Q: The target is 50S ribosomal protein L7 from Lactobacillus, with this sequence: MHNRKKIINFLGLIQRAGKIVSGTDLVVSSIKTGKVKLVIIASDLSKATRQEIEALAQKKGLPIIDEFSELEISQAIGKTRKVLAVSDLGFSKAIQKKLNEGV

The starting nanobody, numbered sequentially along its chain, is: QVQLQESGGGLVQAGSSLRLACAATGSLADMNMLGWYRQAPGKQRGMVAIILSDGETRYADSVKGRFTISRDNAKNTVYLQMNSLKPEDTATYYCHAVKLNFDDDDFDIIEYWGQGTQVTVSS

Computed backbone of the complex, before any changes:
């Protein structure tokens, strides 16, 4: 809804700021190296891939957002992606706060 | 509430330098992201340079090593130093600011744009 579109637009700004890592393999490696602050997975991601990422994020204590489809994520960053990571703590907190407040 | 006004554009020869300035009526120190964008006729507006609140900067590949973004919070101004200008740098240059407005119960992403200043680089 209103907050949904604001969060999608904000992802585009974060991408331009260089604080988005995208693509399943690169996100997984970035989680392992400790650079990730927030994981975003497509709501229509396959069960197997979803479970792999959730397990890794849980092990590292990372928040996950899964409310957005692959289409919405891809539109936000201008390329086809099912998995994103935010590498900036301030931007990560801003997304989470807006999503929790806007439910 | 915040108004941005660019200055420093003009017509210059290739290889010249220009310094763009963007003055604000509100506090730029409160902005989470400041930047310069440019748009040539018939093209989409594209990022040139960004400076984050922690001082980290980013540049489009086409301008790396030639352009430097900076800010002066005391003068409430963001700058773009443009060296070694090329005809391909010809565009309208826009100042951009982003504020993340955190109220306890509300969050907004507020974007401000300047009106643009023309830079023309002749060969």
């Amino acid at each position: 809804m209103h907050n949904r579109k604001k969060i999608i637009n904000f992802l585009g700004l974060i991408q331009r700021a260089g604080k988005i890592v995208s693509g399943t393999d690169l996100v997984v490696s970035s989680i392992k190296t400790g650079k990730v602050k927030l994981v975003i997975i497509a709501s229509d991601l396959s069960k197997a891939t979803r479970q792999e990422i959730e397990a890794l994020a849980q092990k590292k204590g990372l928040p996950i957002i899964d409310e957005f489809s692959e289409l919405e994520i891809s539109q936000a960053i201008g390329k086809t992606r099912k998995v994103l990571a935010v590498s900036d703590l301030g931007f990560s907190k801003a997304i989470q706060k807006k999503l929790n407040e806007g439910v | 509430q915040v108004q941005l006004q660019e200055s420093g554009g003009g017509l210059v020869q290739a290889g010249s330098s220009l310094r763009l300035a963007c003055a604000a009526t509100g506090s730029l120190a409160d902005m989470n992201m400041l930047g310069w964008y440019r748009q040539a006729p018939g093209k989409q507006r594209g990022m040139v340079a960004i400076i984050l609140s922690d001082g980290e900067t980013r540049y489009a590949d086409s301008v790396k090593g030639r352009f430097t973004i900076s800010r002066d919070n005391a003068k409430n101004t963001v700058y773009l130093q443009m060296n070694s200008l090329k005809p391909e740098d010809t565009a309208t240059y826009y100042c951009h600011a982003v504020k993340l407005n955190f109220d306890d119960d509300d969050f907004d992403i507020i974007e401000y744009w300047g009106q643009g200043t023309q830079v023309t680089v002749s060969s």

A: All structures and binding effects described here are inferred by computation, not observed.

Q: The first trial is p.Val98Ala, in the binder's CDR3, where valine rests against the target's Leu13. What happens?

A: It ranks worse than the starting design, which is kept. No reliable pose emerges. Alanine is probably too short to cover the hydrophobic side chain of Leu13.

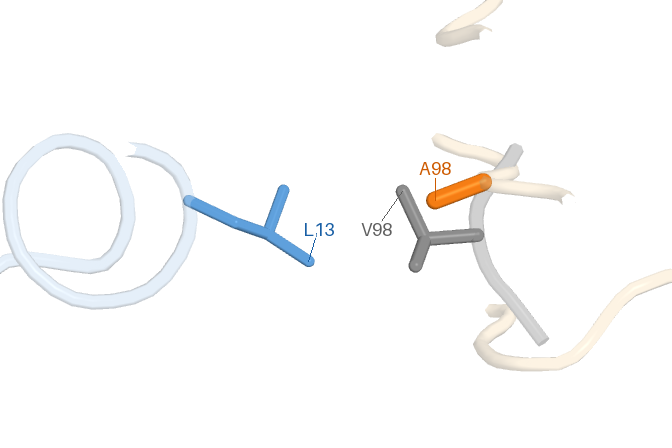
The p.Val98Ala mutation beside target Leu13, with the old side chain gray, the new one orange and target residues blue, as in all close-ups. Dashes in these pictures mark polar contacts in a single prediction; the text follows the consensus of the predictions, so the two can differ.

Q: In CDR1, Met33 touches the target's Leu13 and Ala17. How does p.Met33Val fare?

A: It ranks far better and becomes the best design so far. Val33 keeps Leu13 and trades Ala17 for target Phe91. The binder's Met47 also gains contact with target Arg16, and its Leu100 with target Ala94. A compact side chain may let the surfaces settle closer together.

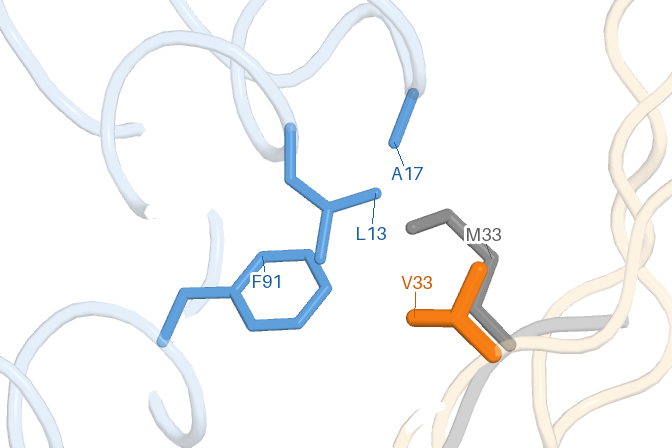
The p.Met33Val mutation with target Leu13, Ala17 and Phe91.

Q: Leu100 in CDR3 now lies against the target's Phe10, Phe91 and Ala94. What about p.Leu100Trp?

A: The mutation is computed to be favorable and is carried forward. Tryptophan meets the same residues, and its broad ring plausibly covers this aromatic patch more fully. The binder's Ile109 also gains a backbone hydrogen bond to target Lys6 and contact with target Ala94.

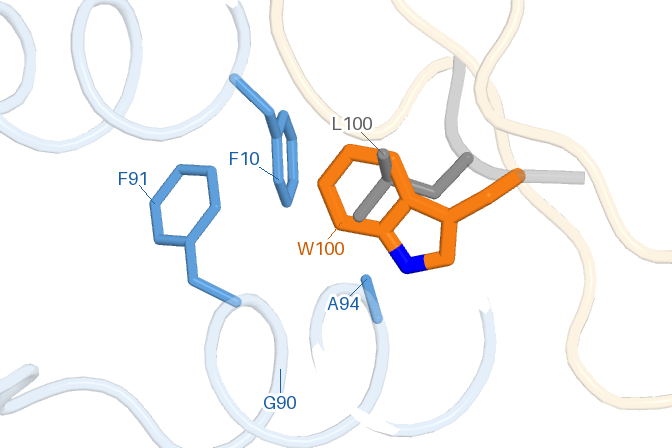
The p.Leu100Trp mutation with target Phe10, Gly90, Phe91 and Ala94.

Q: Phe107, also in CDR3, packs against the target's Ala94, Lys97, Lys98 and Glu101. What does p.Phe107Trp do?

A: It is far inferior by the score and is dropped. The variant has no dependable pose. The fused rings may be too wide for the space along this target helix.

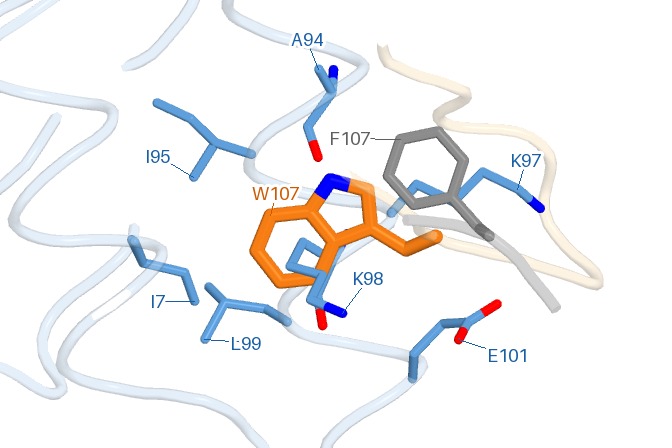
The p.Phe107Trp variant laid onto the earlier design's pose, near target Ala94, Lys97, Lys98 and Glu101.

Q: And p.Phe102Tyr, at a CDR3 residue that touches the target's Lys93 and Ala94?

A: This ranks far worse, so Phe102 stays. Tyrosine contacts target Lys97 instead. The binder's Phe107 gains a backbone hydrogen bond to target Lys98, but its Ile109 loses the Lys6 bond and Ala94 contact, and its Asp106 approaches the like-charged target Glu101. Accommodating the hydroxyl seems to shift the loop.

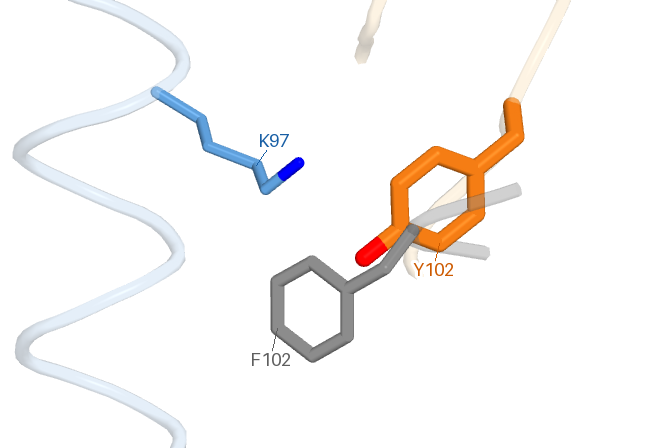
The p.Phe102Tyr mutation near target Lys97, with the old binder laid onto the new pose.

Q: Ile109 in CDR3 touches the target's Phe10, Ala94 and Lys98, and its backbone hydrogen-bonds to Lys6. How does p.Ile109Met compare?

A: It is computed to be strongly unfavorable and is discarded. Its placement on the target is uncertain. Methionine is hydrophobic too, but it is flexible and unbranched, so it may brace the loop less well.

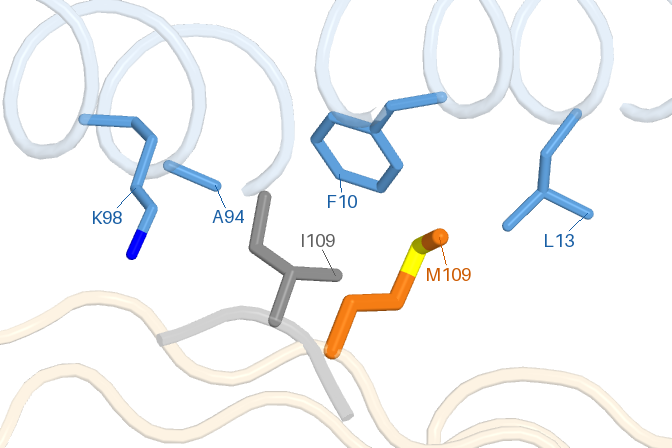
The p.Ile109Met mutation with target Phe10, Leu13, Ala94 and Lys98.

Q: Back in CDR1, Val33 sits against the target's Leu13 and Phe91. What comes of p.Val33Leu?

A: Leucine ranks far worse, with no convincing pose, and valine remains. Together with the methionine result, this suggests there is little room for a longer side chain.

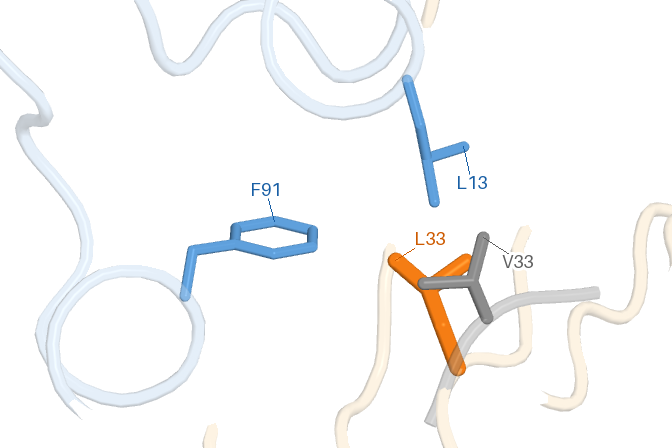
The p.Val33Leu mutation with target Leu13 and Phe91.

Q: Asp108 in CDR3 forms salt bridges with the target's Lys6 and Lys98. What is the effect of p.Asp108Leu?

A: By the score it is far inferior, and aspartate is kept. No trustworthy complex is predicted. Leucine cannot pair with the lysines' positive charges, so the loop probably loses an electrostatic anchor.

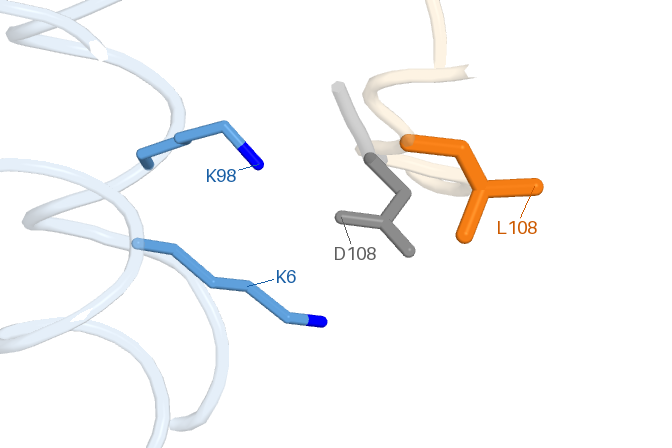
The p.Asp108Leu mutation with target Lys6 and Lys98.

Q: In CDR2, Arg58 lies against the target's Ala17 and Gly18. Where does p.Arg58Trp rank?

A: It ranks worse and is not adopted. The nanobody takes a different pose, with Trp58 against target Leu89 and Lys93. The rigid ring may fit poorly at the original site, though such a rearrangement makes the cause hard to isolate.

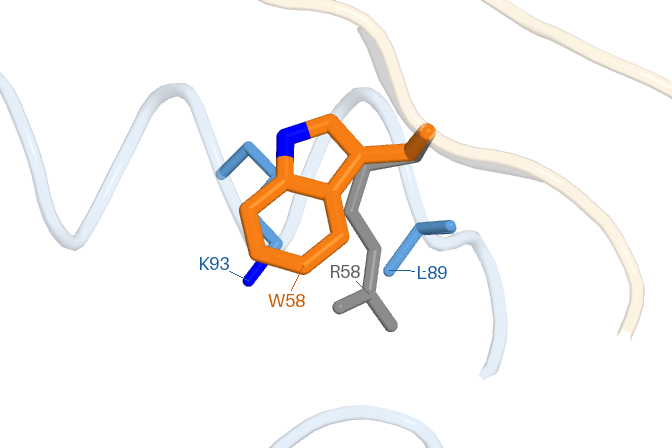
The p.Arg58Trp mutation near target Leu89 and Lys93, with the old binder laid onto the new pose.

Q: Leu52, also in CDR2, contacts the target's Phe91. What about p.Leu52Phe?

A: The mutation is computed to be highly unfavorable, so leucine stays. The pose cannot be assigned with confidence. Aromatic rings can pack well together, but here a second ring may crowd Phe91.

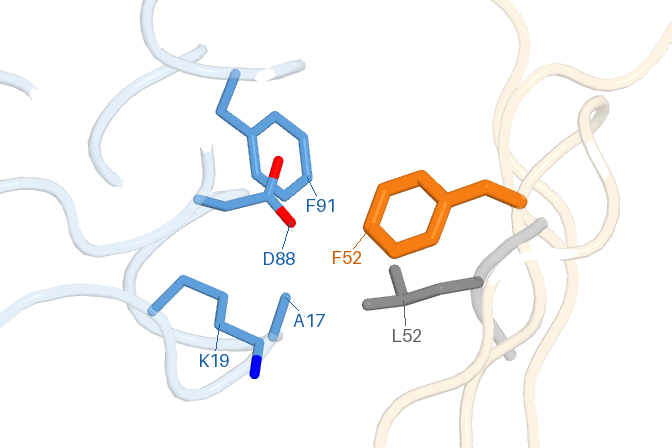
The p.Leu52Phe mutation with target Ala17, Lys19, Asp88 and Phe91.

Q: The binder's Trp100 covers the target's Phe10, Phe91 and Ala94. How does p.Trp100Phe do?

A: It ranks far worse, and tryptophan is retained. Phenylalanine touches the same residues, but the binder's Ile109 loses its bond to target Lys6. Binder Phe102 gains target Lys97, while binder Asp106 nears the negative charge of target Glu101. Since leucine also trails tryptophan, ring size may matter more than aromaticity alone.

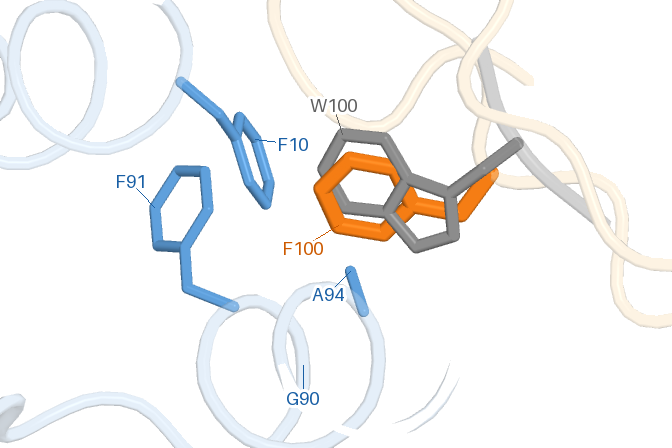
The p.Trp100Phe mutation with target Phe10, Gly90, Phe91 and Ala94.

Q: The binder's Phe102 still rests on the target's Lys93 and Ala94. What happens with p.Phe102Glu?

A: It ranks about the same, and the best design so far is unchanged. Glutamate touches Lys93 without a predicted salt bridge. Binder Phe107 loses target Glu101, and binder Ile109 loses target Ala94. A ring appears dispensable here, although the contacts do not fully explain why glutamate is tolerated when tyrosine is not.

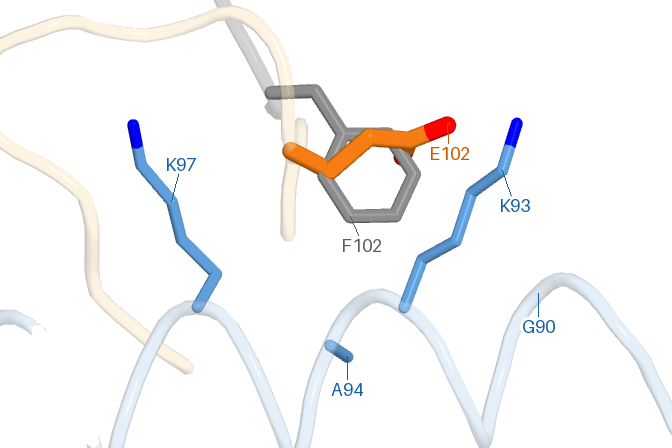
The p.Phe102Glu mutation with target Gly90, Lys93, Ala94 and Lys97.

Q: Next, p.Arg58Asn comes with p.Phe102Val. Arg58 touches the target's Ala17 and Gly18, and Phe102 its Lys93 and Ala94. What is the result?

A: The pair is superior by the score, and both enter the best design so far. Asn58 hydrogen-bonds to the backbone of target Arg16 and touches Ala17. Val102 contacts target Lys93 and makes a backbone hydrogen bond to Lys97.

Elsewhere, binder Ile50 gains target Ala17 and binder Leu52 gains target Lys19. Binder Phe107 loses target Glu101, and binder Ile109 loses its Lys6 bond and Ala94 contact. The new hydrogen bonds may outweigh these losses, but neither mutation can be credited alone.

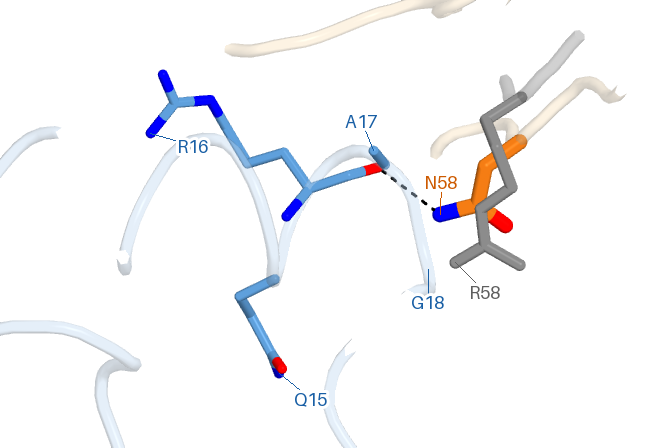
The p.Arg58Asn mutation with target Gln15, Arg16, Ala17 and Gly18.

Q: On this new background, what does p.Val33Ile do, where valine meets the target's Leu13 and Phe91?

A: Isoleucine ranks worse and is set aside. It keeps both contacts, and binder Phe107 regains target Glu101, but binder Leu52 loses target Lys19. Even one extra carbon seems enough to disturb the neighboring packing.

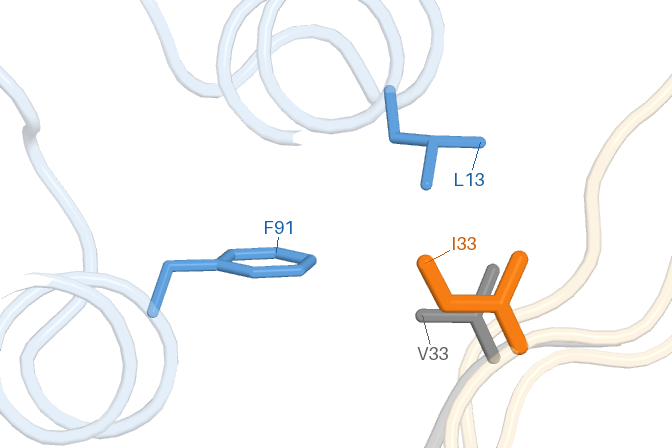
The p.Val33Ile mutation with target Leu13 and Phe91.

Q: The binder's Phe107 now contacts the target's Ala94, Lys97 and Lys98. And p.Phe107Tyr?

A: It is computed to be roughly neutral, so phenylalanine stays. Tyrosine keeps those contacts, adds target Glu101 and hydrogen-bonds to the backbone of Ala94. The bond may only repay the cost of taking the hydroxyl out of water.

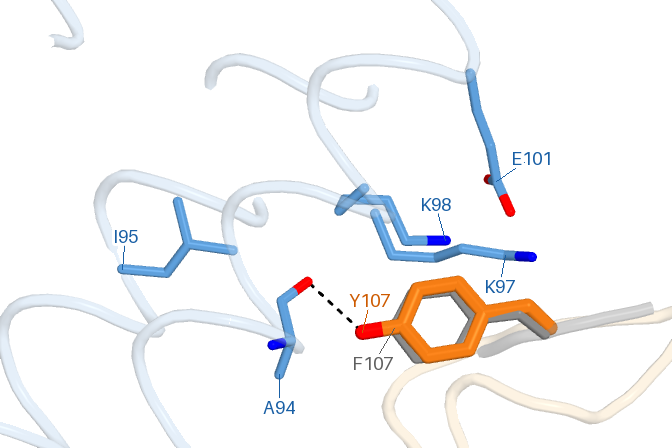
The p.Phe107Tyr mutation with target Ala94, Ile95, Lys97, Lys98 and Glu101.

Q: Consider p.Leu52Phe with p.Phe107Met. Leu52 touches the target's Lys19 and Phe91, and Phe107 its Ala94, Lys97 and Lys98. How do they fare?

A: Together they are far inferior by the score, and neither is kept. No reliable pose is found. Since p.Leu52Phe alone is strongly unfavorable on an earlier background, it could account for this, leaving methionine's effect unknown.

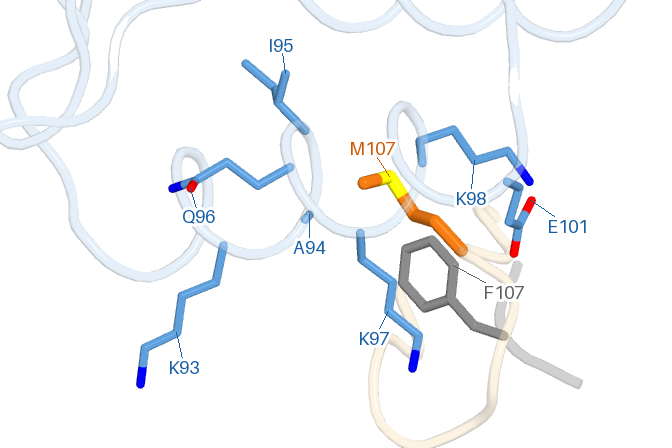
The p.Phe107Met mutation near target Ala94, Lys97 and Lys98, with the variant laid onto the earlier design's pose.

Q: What about p.Asn58Leu with p.Phe107Tyr? Asn58 bonds to the backbone of target Arg16 and touches Ala17, while Phe107 has the same partners as before.

A: The combination ranks far worse, lacks a credible pose and is dropped. Tyrosine alone is neutral, which points toward Leu58, whose side chain cannot hydrogen-bond to the target backbone. The two mutations could also interact.

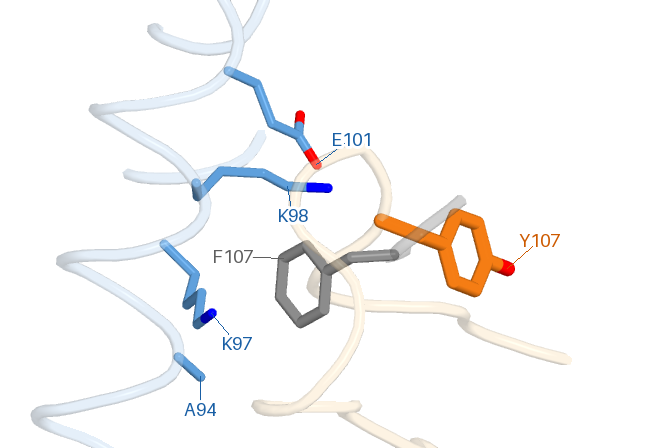
The p.Phe107Tyr mutation with target Ala94, Lys97, Lys98 and Glu101.

Q: And p.Leu52Ala with p.Phe107Tyr, where Leu52 meets the target's Lys19 and Phe91, and Phe107 its Ala94, Lys97 and Lys98?

A: This pair is computed to be very unfavorable and is not carried forward. The pose is again uncertain. Alanine is the likelier cause, as it is probably too short to reach both of leucine's partners.

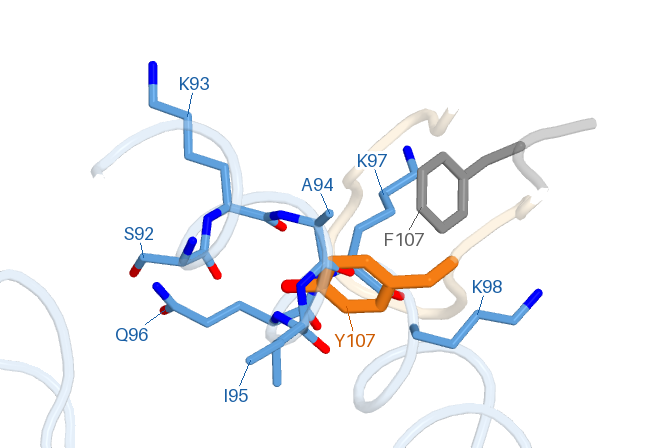
The p.Phe107Tyr mutation near target Ala94, Lys97 and Lys98, with the variant laid onto the earlier design's pose.

Q: Which design is best overall?

A: It carries p.Met33Val, p.Arg58Asn, p.Leu100Trp and p.Phe102Val, ranks far better than the start and has a confidently predicted interface. Its sequence is: QVQLQESGGGLVQAGSSLRLACAATGSLADMNVLGWYRQAPGKQRGMVAIILSDGETNYADSVKGRFTISRDNAKNTVYLQMNSLKPEDTATYYCHAVKWNVDDDDFDIIEYWGQGTQVTVSS

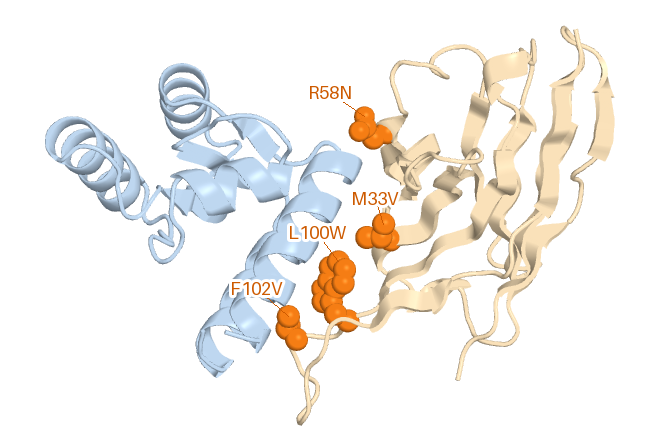
The final complex, with the target pale blue, the binder pale orange and side chains that differ from the start as orange spheres.

Q: What does this target want from a binder?

A: The predictions favor closely fitted hydrophobic side chains over the target's Phe10, Leu13, Phe91 and Ala94. On the binder, that means compact valines at 33 and 98, a mid-sized leucine at 52, a broad tryptophan at 100 and a branched isoleucine at 109. Position 107 suits a single ring, phenylalanine or tyrosine, along the target's Lys97 and Lys98.

Around that core, they favor polar partners for a basic surface. Binder Asp108 pairs with target Lys6 and Lys98, and binder Asn58 bonds to the backbone of target Arg16, with Asn58 and Val102 supported only as a pair. In the model, binder Glu56 also pairs with target Lys19, while binder Tyr37, Met47 and Ile50 surround target Arg16, though no trial tests those positions.

The predictions argue against lengthening the binder's side chain at 33, shrinking those at 98 or 100, and replacing the acid at 108 with leucine. They also disfavor phenylalanine and probably alanine at 52, tryptophan and probably leucine at 58, tyrosine at 102, tryptophan at 107 and methionine at 109.